The target is a molybdopterin cofactor biosynthesis MoaD-related C-terminal domain-containing protein from Chloroflexota.

Target sequence: MVLENRELRALPLWLMRDYLLELGGVEKPDGSIEGDGWQARLTQLEDFSIGSLKVGQIRLEWQAEEAANARVWPILEKKLLRAGG

Starting minibinder: PNEGYRLKVFFSEDKDGDLIARITAEKDGVVVEEASLHSNEPATIKRNADKLKKILALILGKKDGDEIIDYFLKTEDVKALMRIFVYIANNQ

Predicted starting complex, target first:
């Protein structure tokens, strides 16, 4: 079981949510998103500024079986880096 | 921020499939500065810091450029810095 708790900068919560849903996630009544062998919870954190640039950040709480993590995370990461495109 | 300069980001992959970003500043279609960031290697921020600052100075001005790069030199969050360059490129 892979357990991760990461703060992700310069990444809006709605976009991360949409990508998790595209990867087969389903929102649960408790607010988590579950897929085949994985579960995620997203929390909006306060923005901060660097000069005139306002930087958003979110917290990802991630739980996955090792096989699901190896399958899903690389796809998700590439989507996030290319997200403006 | 200077009008006439455009920032672009081009992605490729290294041998392990990890993303590499080539960041350019262009004027009239001519690349005037460029730098690289590797998603698996935060040290590329430090190695490219001078060029990254020059690129952002052309796009956002020297003060903002220095502050952004100095922040990421401290935090070493290369993936967030790559996302910031994508943001800038998409919102020019």
């Amino acid at each position: 079981m892979v357990l991760e708790n990461r703060e992700l900068r310069a990444l809006p919560l709605w976009l991360m949510r949409d990508y998790l849903l595209e990867l087969g996630g389903v929102e649960k009544p408790d607010g988590s998103i579950e897929g085949d062998g994985w579960q995620a919870r997203l929390t909006q954190l306060e923005d901060f500024s660097i000069g005139s640039l306002k930087v958003g950040q979110i917290r990802l709480e991630w739980q996955a079986e090792e096989a699901a993590n190896a399958r899903v995370w690389p796809i998700l990461e590439k989507k996030l880096l290319r997200a403006g495109g | 921020p200077n009008e006439g300069y455009r920032l672009k980001v081009f992605f490729s992959e290294d041998k392990d499939g990890d993303l590499i970003a080539r960041i350019t500043a262009e004027k009239d279609g001519v690349v005037v500065e460029e730098a690289s960031l590797h998603s698996n290697e935060p040290a590329t921020i430090k190695r490219n810091a001078d060029k990254l600052k020059k690129i952002l100075a052309l796009i956002l001005g020297k003060k903002d450029g220095d502050e952004i790069i100095d922040y990421f030199l401290k935090t070493e969050d290369v993936k967030a810095l790559m996302r910031i360059f994508v943001y800038i490129a998409n919102n020019q």

All structures and binding outcomes here are computed predictions, with nothing measured experimentally.

Applied to the starting binder, I68->N/I84->V is predicted to be very detrimental to binding. Binder I68, in helix 2, lies against target I50 and L53, while I84, in helix 3, meets target A10 and L53. The variant cannot be placed reliably on the target, plausibly because a polar amide and a shorter side chain cover this hydrophobic patch poorly. The starting design remains the template, meaning the best design so far, from which each variant is made.

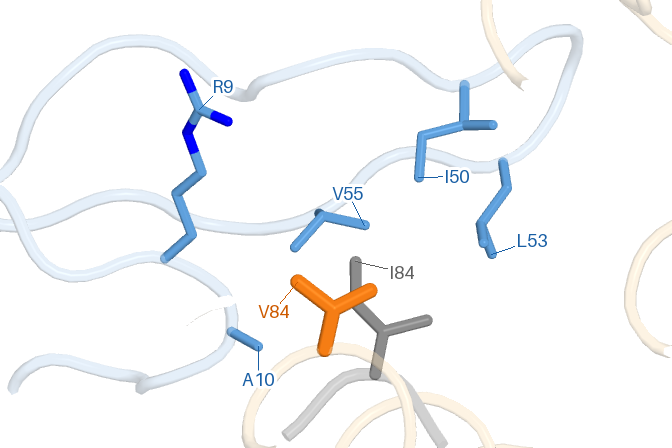
I84->V is shown with the old side chain in gray, the new one in orange, and target R9, A10, I50, L53 and V55 in blue. Here and below, any dashes link polar atoms that lie close in one sampled model; a bond that most other predictions lack is treated as absent in the text.

Compared with the template, K79->Y/I84->K is predicted to bind far worse, and no dependable complex emerges. In helix 3, tyrosine cannot keep binder K79's salt bridge to target E77, and lysine at 84 brings a charge to a nonpolar contact. Either could be responsible.

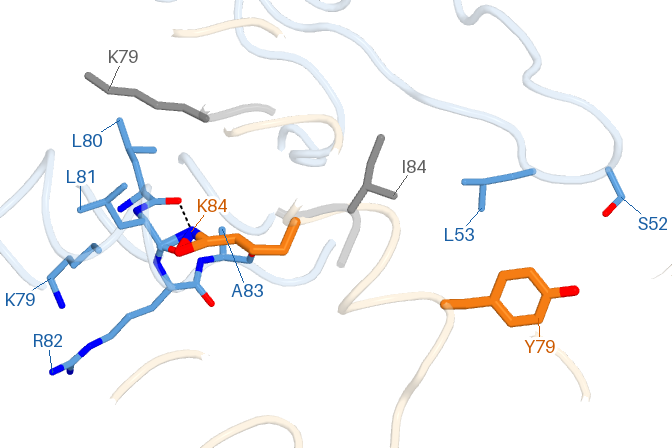
I84->K and K79->Y, with target residues including L53, L80, L81 and R82.

The predicted outcome of S39->R/R83->Y is a large loss of binding. Binder loop residue S39 rests on target L81, and R83 in helix 3 hydrogen-bonds to the backbone of target R9 and touches A10. With no trustworthy pose to inspect, crowding at 39 and loss of that hydrogen bond are only possibilities.

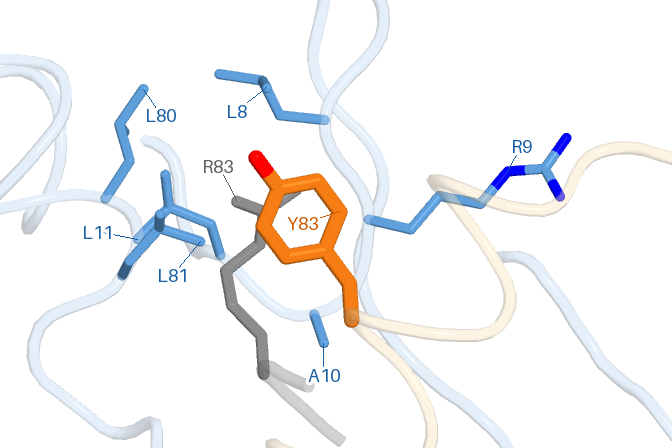
R83->Y, with target L8, R9, A10, L11, L80 and L81.

With Y71->M/I84->K included, the binder is expected to fall far short of the template. Its placement is uncertain, but methionine removes the helix 2 ring that lay against target F48 and I50, and lysine again puts charge at a hydrophobic position. Neither substitution is tested alone.

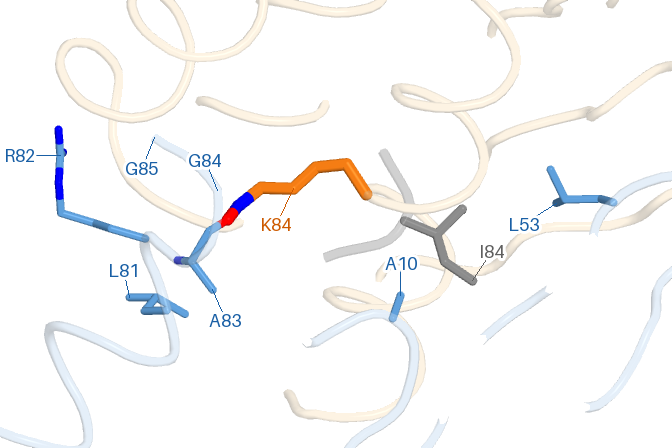
I84->K, with target residues including A10, L53 and G84.

Y71->L/F72->I is expected to weaken binding severely. Both binder aromatics in helix 2 contact target I50, and Y71 also reaches target F48. The replacements are hydrophobic, yet no convincing binding mode remains, which suggests that ring shape or size matters at one or both positions.

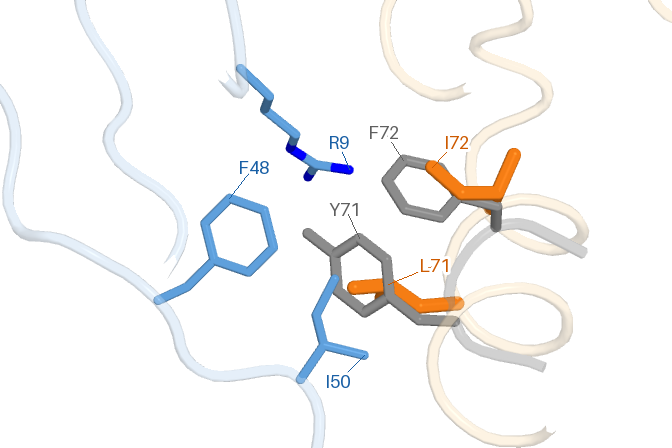
Y71->L and F72->I, with target R9, F48 and I50.

Put simply, E13->K/I84->L makes the modelled binder stick much less tightly, with no well-defined pose. Binder E13, in strand 1, pairs with target K78, so lysine would turn attraction into repulsion. Leucine at 84 is chemically mild, although its different branching could also contribute.

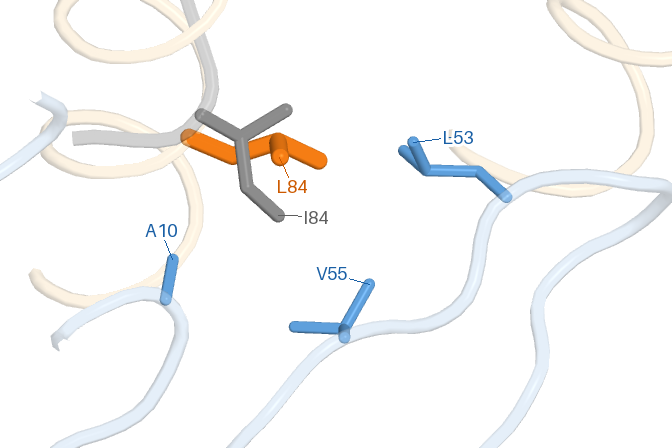
I84->L, with target A10, L53 and V55.

Applied to the still unchanged template, E13->D/K79->Q is predicted to benefit binding. Binder D13 keeps the salt bridge to target K78, while Q79 stays against target L81 but gives up the bridge to E77. These contacts do not explain the gain. Both substitutions enter the template.

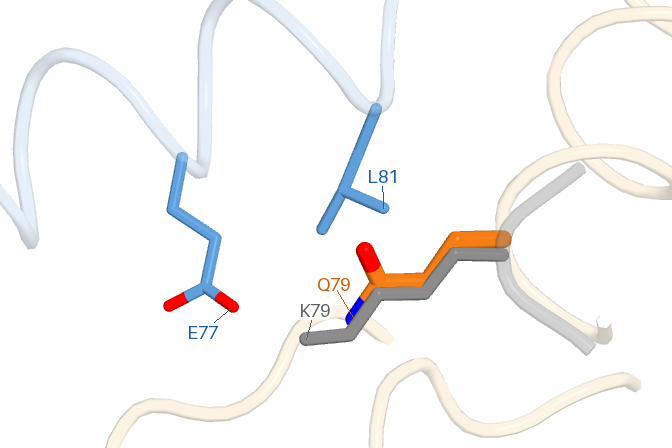
K79->Q, with target E77 and L81.

Set against this new template, N40->K/A80->D is predicted to bind better. Binder loop residue N40 had no consistent contact, whereas K40 forms a salt bridge with target E77. In helix 3, A80 simply rested against target R9; D80 keeps that contact and adds a salt bridge and a hydrogen bond to the same residue's backbone. Matching charges at both sites probably helps. Elsewhere, binder G17 gains a backbone hydrogen bond to target K78, while some packing is lost, including binder F72 on target I50 and binder I84 on target A10. The pair is carried forward.

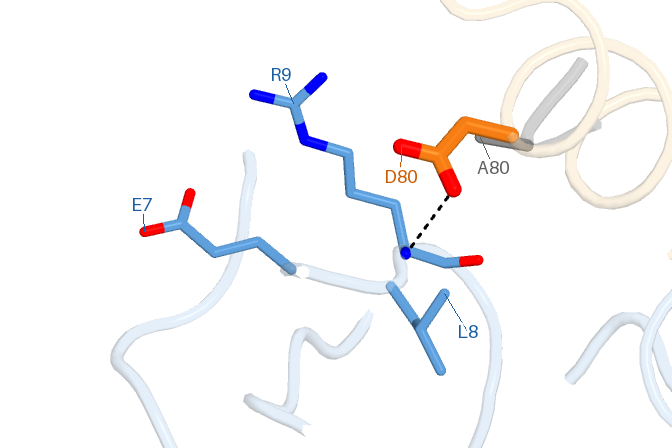
A80->D, with target E7, L8 and R9.

For Y71->F/R83->V, the computed outcome is a loss of binding. Binder F71 still covers target F48 and I50, but lacks the hydroxyl that now hydrogen-bonds to target R9. Binder V83 reaches only target L81, losing arginine's bond to the R9 backbone and its contacts with L8, A10 and L80. Binder D77 also loses its salt bridge to target R9, so a looser hold around that residue is a likely cause.

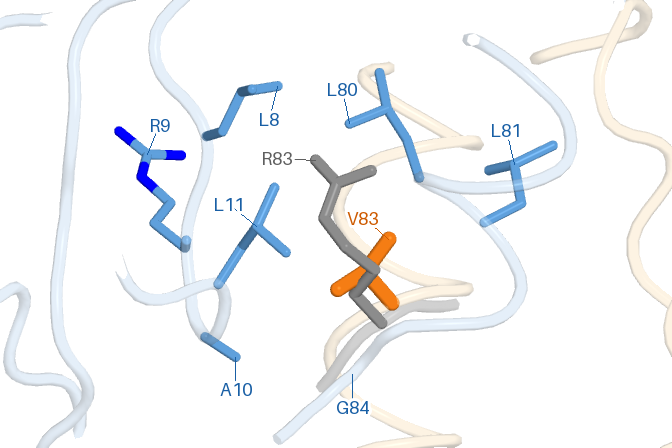
R83->V, with target residues including L8, R9, A10, L80 and L81.

With E3->K/S39->A/I88->L in place, the binder is expected to track the template closely. Loop position 3 has no lasting target contact with either charge, A39 touches target L81 as serine did, and position 88 in helix 3 only grazes target L53 either way. Binder E67 loses its hydrogen bond to the target G51 backbone at no evident net cost. The template stays as it is.

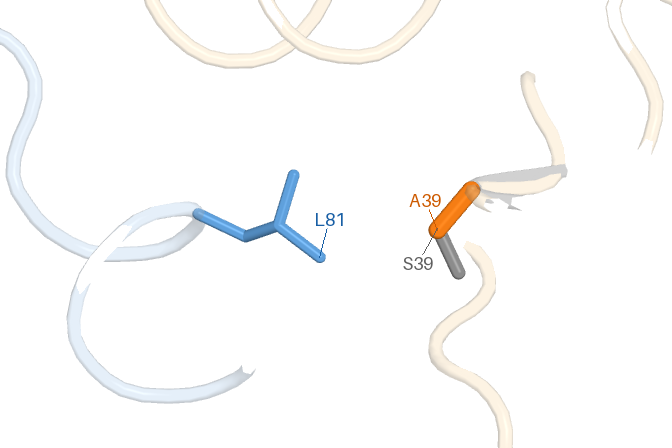
S39->A, with target L81.

D13->E/E67->I/M82->I is expected to improve binding. Binder position 13 returns to glutamate, still paired with target K78. In helix 2, I67 lies against target G51, replacing glutamate's hydrogen bond to that backbone and its contact with target I50. In helix 3, I82 meets target L81 as methionine did. Binder F11 also gains contact with target L81, and binder Y87 with target G84, while I84 eases away from target L53. Better nonpolar fit may be the reason, though no single substitution can take the credit. This becomes the template.

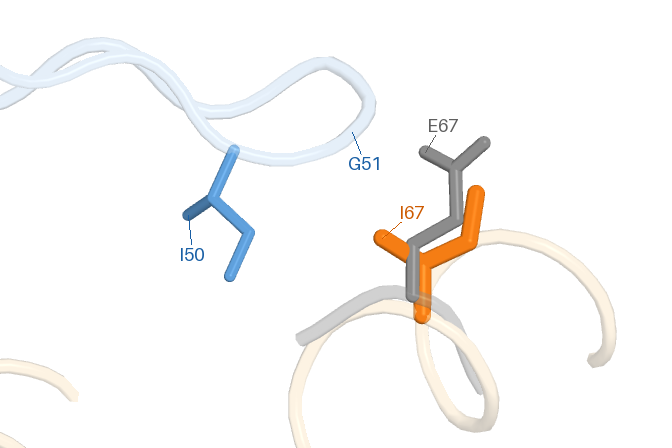
E67->I, with target I50 and G51.

In short, Y71->I/D80->Y is predicted to make the binder hold on far less tightly. No reliable complex is found, but both replaced residues engaged target R9. Isoleucine cannot supply Y71's hydrogen bond, and a bulky, neutral tyrosine cannot reproduce D80's salt bridge.

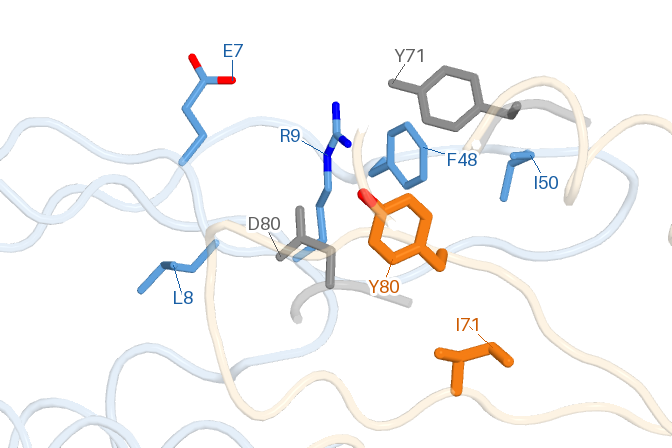
D80->Y and Y71->I, laid onto the template's pose, with target E7, L8, R9, F48 and I50.

Introducing K40->D/R83->L/Y87->T is predicted to be highly detrimental to binding, leaving the pose unresolved. Aspartate would face the like charge of target E77, and leucine cannot make arginine's hydrogen bond to the target R9 backbone. Threonine is probably too small to replace binder Y87, which reaches from helix 3 across target L53, V55, G84 and G85.

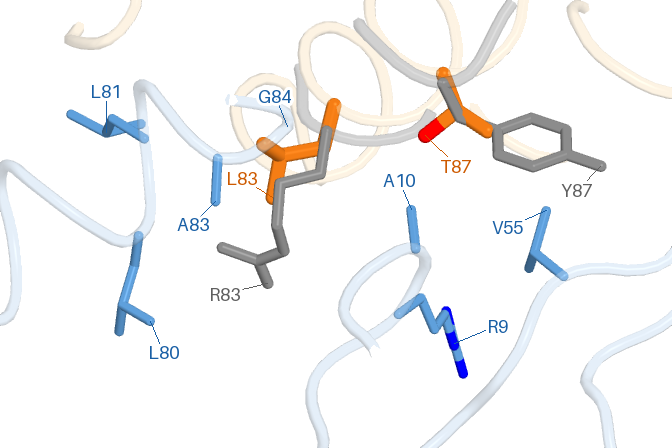
R83->L and Y87->T, with target residues including R9, A10, V55, L81 and G84.

Weighed against the template, I68->W/I84->Q comes out far worse in predicted binding, with no credible docked arrangement. Binder I68 sits on target I50, where tryptophan may be too large. By now I84 only brushes target A10, F48 and L53, so any harm from glutamine might reflect polarity in hydrophobic surroundings or disturbed packing within the binder.

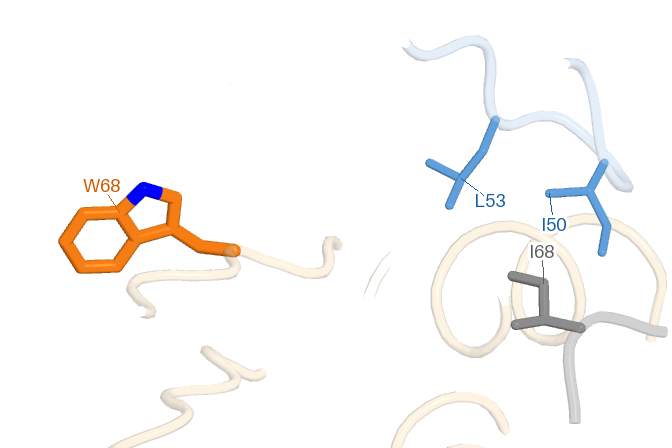
I68->W, laid onto the template's pose, with target I50 and L53.

The modelled result of F11->W/D77->Y is essentially no change in binding. In strand 1, W11 covers target L81 and R82 as phenylalanine did. Binder loop residue 77 trades its salt bridge with target R9 for a glancing contact, which suggests the bridge is dispensable here, unless tryptophan compensates. Neither substitution is kept.

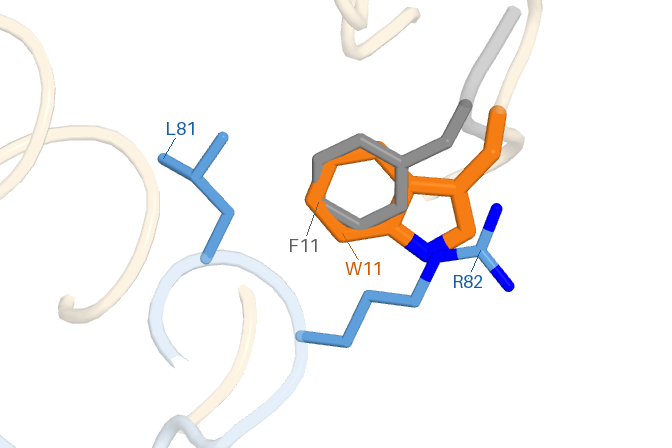
F11->W, with target L81 and R82.

When it carries F11->V/L19->M/K40->E, the binder is expected to underperform the template. Its V11 loses target L81 and scarcely reaches R82, while E40 puts a negative charge near target E77. M19, in strand 2, preserves leucine's contacts with target K78 and L81, so the other substitutions look likelier causes. Hydrogen bonds from binder G17 to target K78 and from binder Q79 to target E77 also disappear.

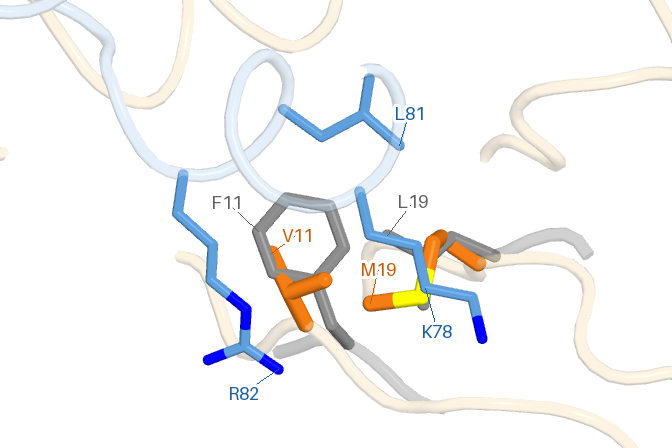
L19->M and F11->V, with target K78, L81 and R82.

K40->A/Y71->N is expected to weaken binding. Alanine drops the salt bridge with target E77, and N71 retains contact with target I50 but loses F48 and the hydrogen bond to R9. Binder F72 regains its contact with target I50, apparently without making up the difference.

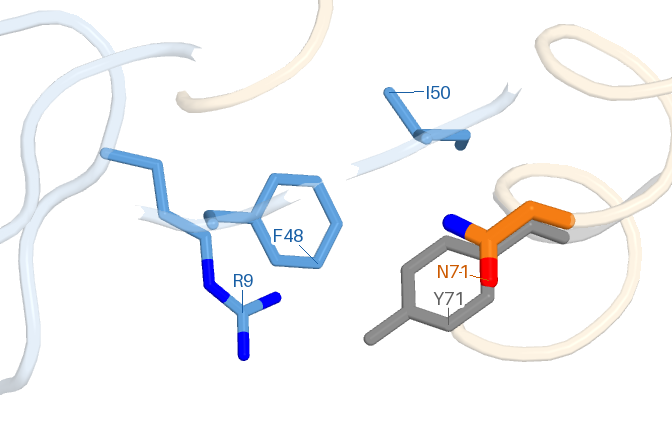
Y71->N, with target R9, F48 and I50.

The best design overall is therefore the template reached with D13->E/E67->I/M82->I. With position 13 back at glutamate, it differs from the start by N40->K/E67->I/K79->Q/A80->D/M82->I. It is predicted to bind far better than the starting binder, and its interface is modelled with confidence.

Final sequence: PNEGYRLKVFFSEDKDGDLIARITAEKDGVVVEEASLHSKEPATIKRNADKLKKILALILGKKDGDIIIDYFLKTEDVQDLIRIFVYIANNQ

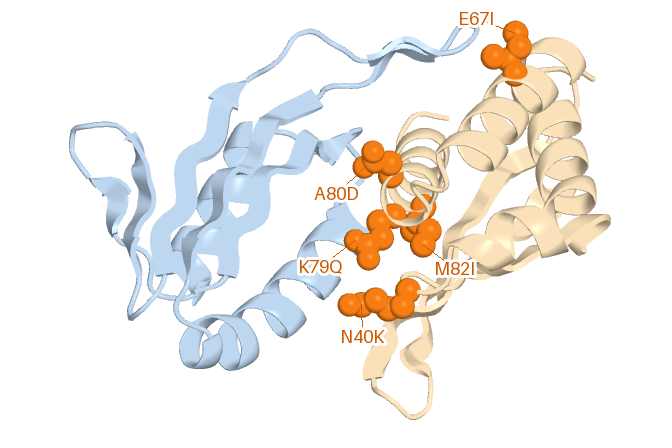
The whole final complex, with the target in pale blue, the binder in pale orange and side chains that differ from the start as orange spheres.

The predictions favor a binder that surrounds target R9 with polar partners: aspartate at 80 for its charge and backbone, arginine at 83 for its backbone, and tyrosine at 71, whose ring also covers target F48 and I50. Binder D77 seems less essential. Along the target helix, they favor complementary charges, with binder K40 facing target E77 and an acidic residue at 13 facing target K78. Neutral glutamine suits binder position 79.

The favored packing uses a large aromatic at binder position 11, together with L19 and I82, around target L81. Binder I67 and I68 meet target G51 and I50, and binder Y87 spans target L53, V55 and the terminal glycines. Isoleucine is the safest choice at 84, since every variant that changes it does far worse in the predictions, whereas binder positions 3, 39 and 88 tolerate lysine, alanine and leucine, respectively.

The predictions argue against acidic residues at binder position 40, lysine at 13, small side chains at 11 or 87, asparagine or tryptophan at 68, and replacing Y71, D80 or R83. Because every variant combines substitutions, each of these single-position preferences remains an inference.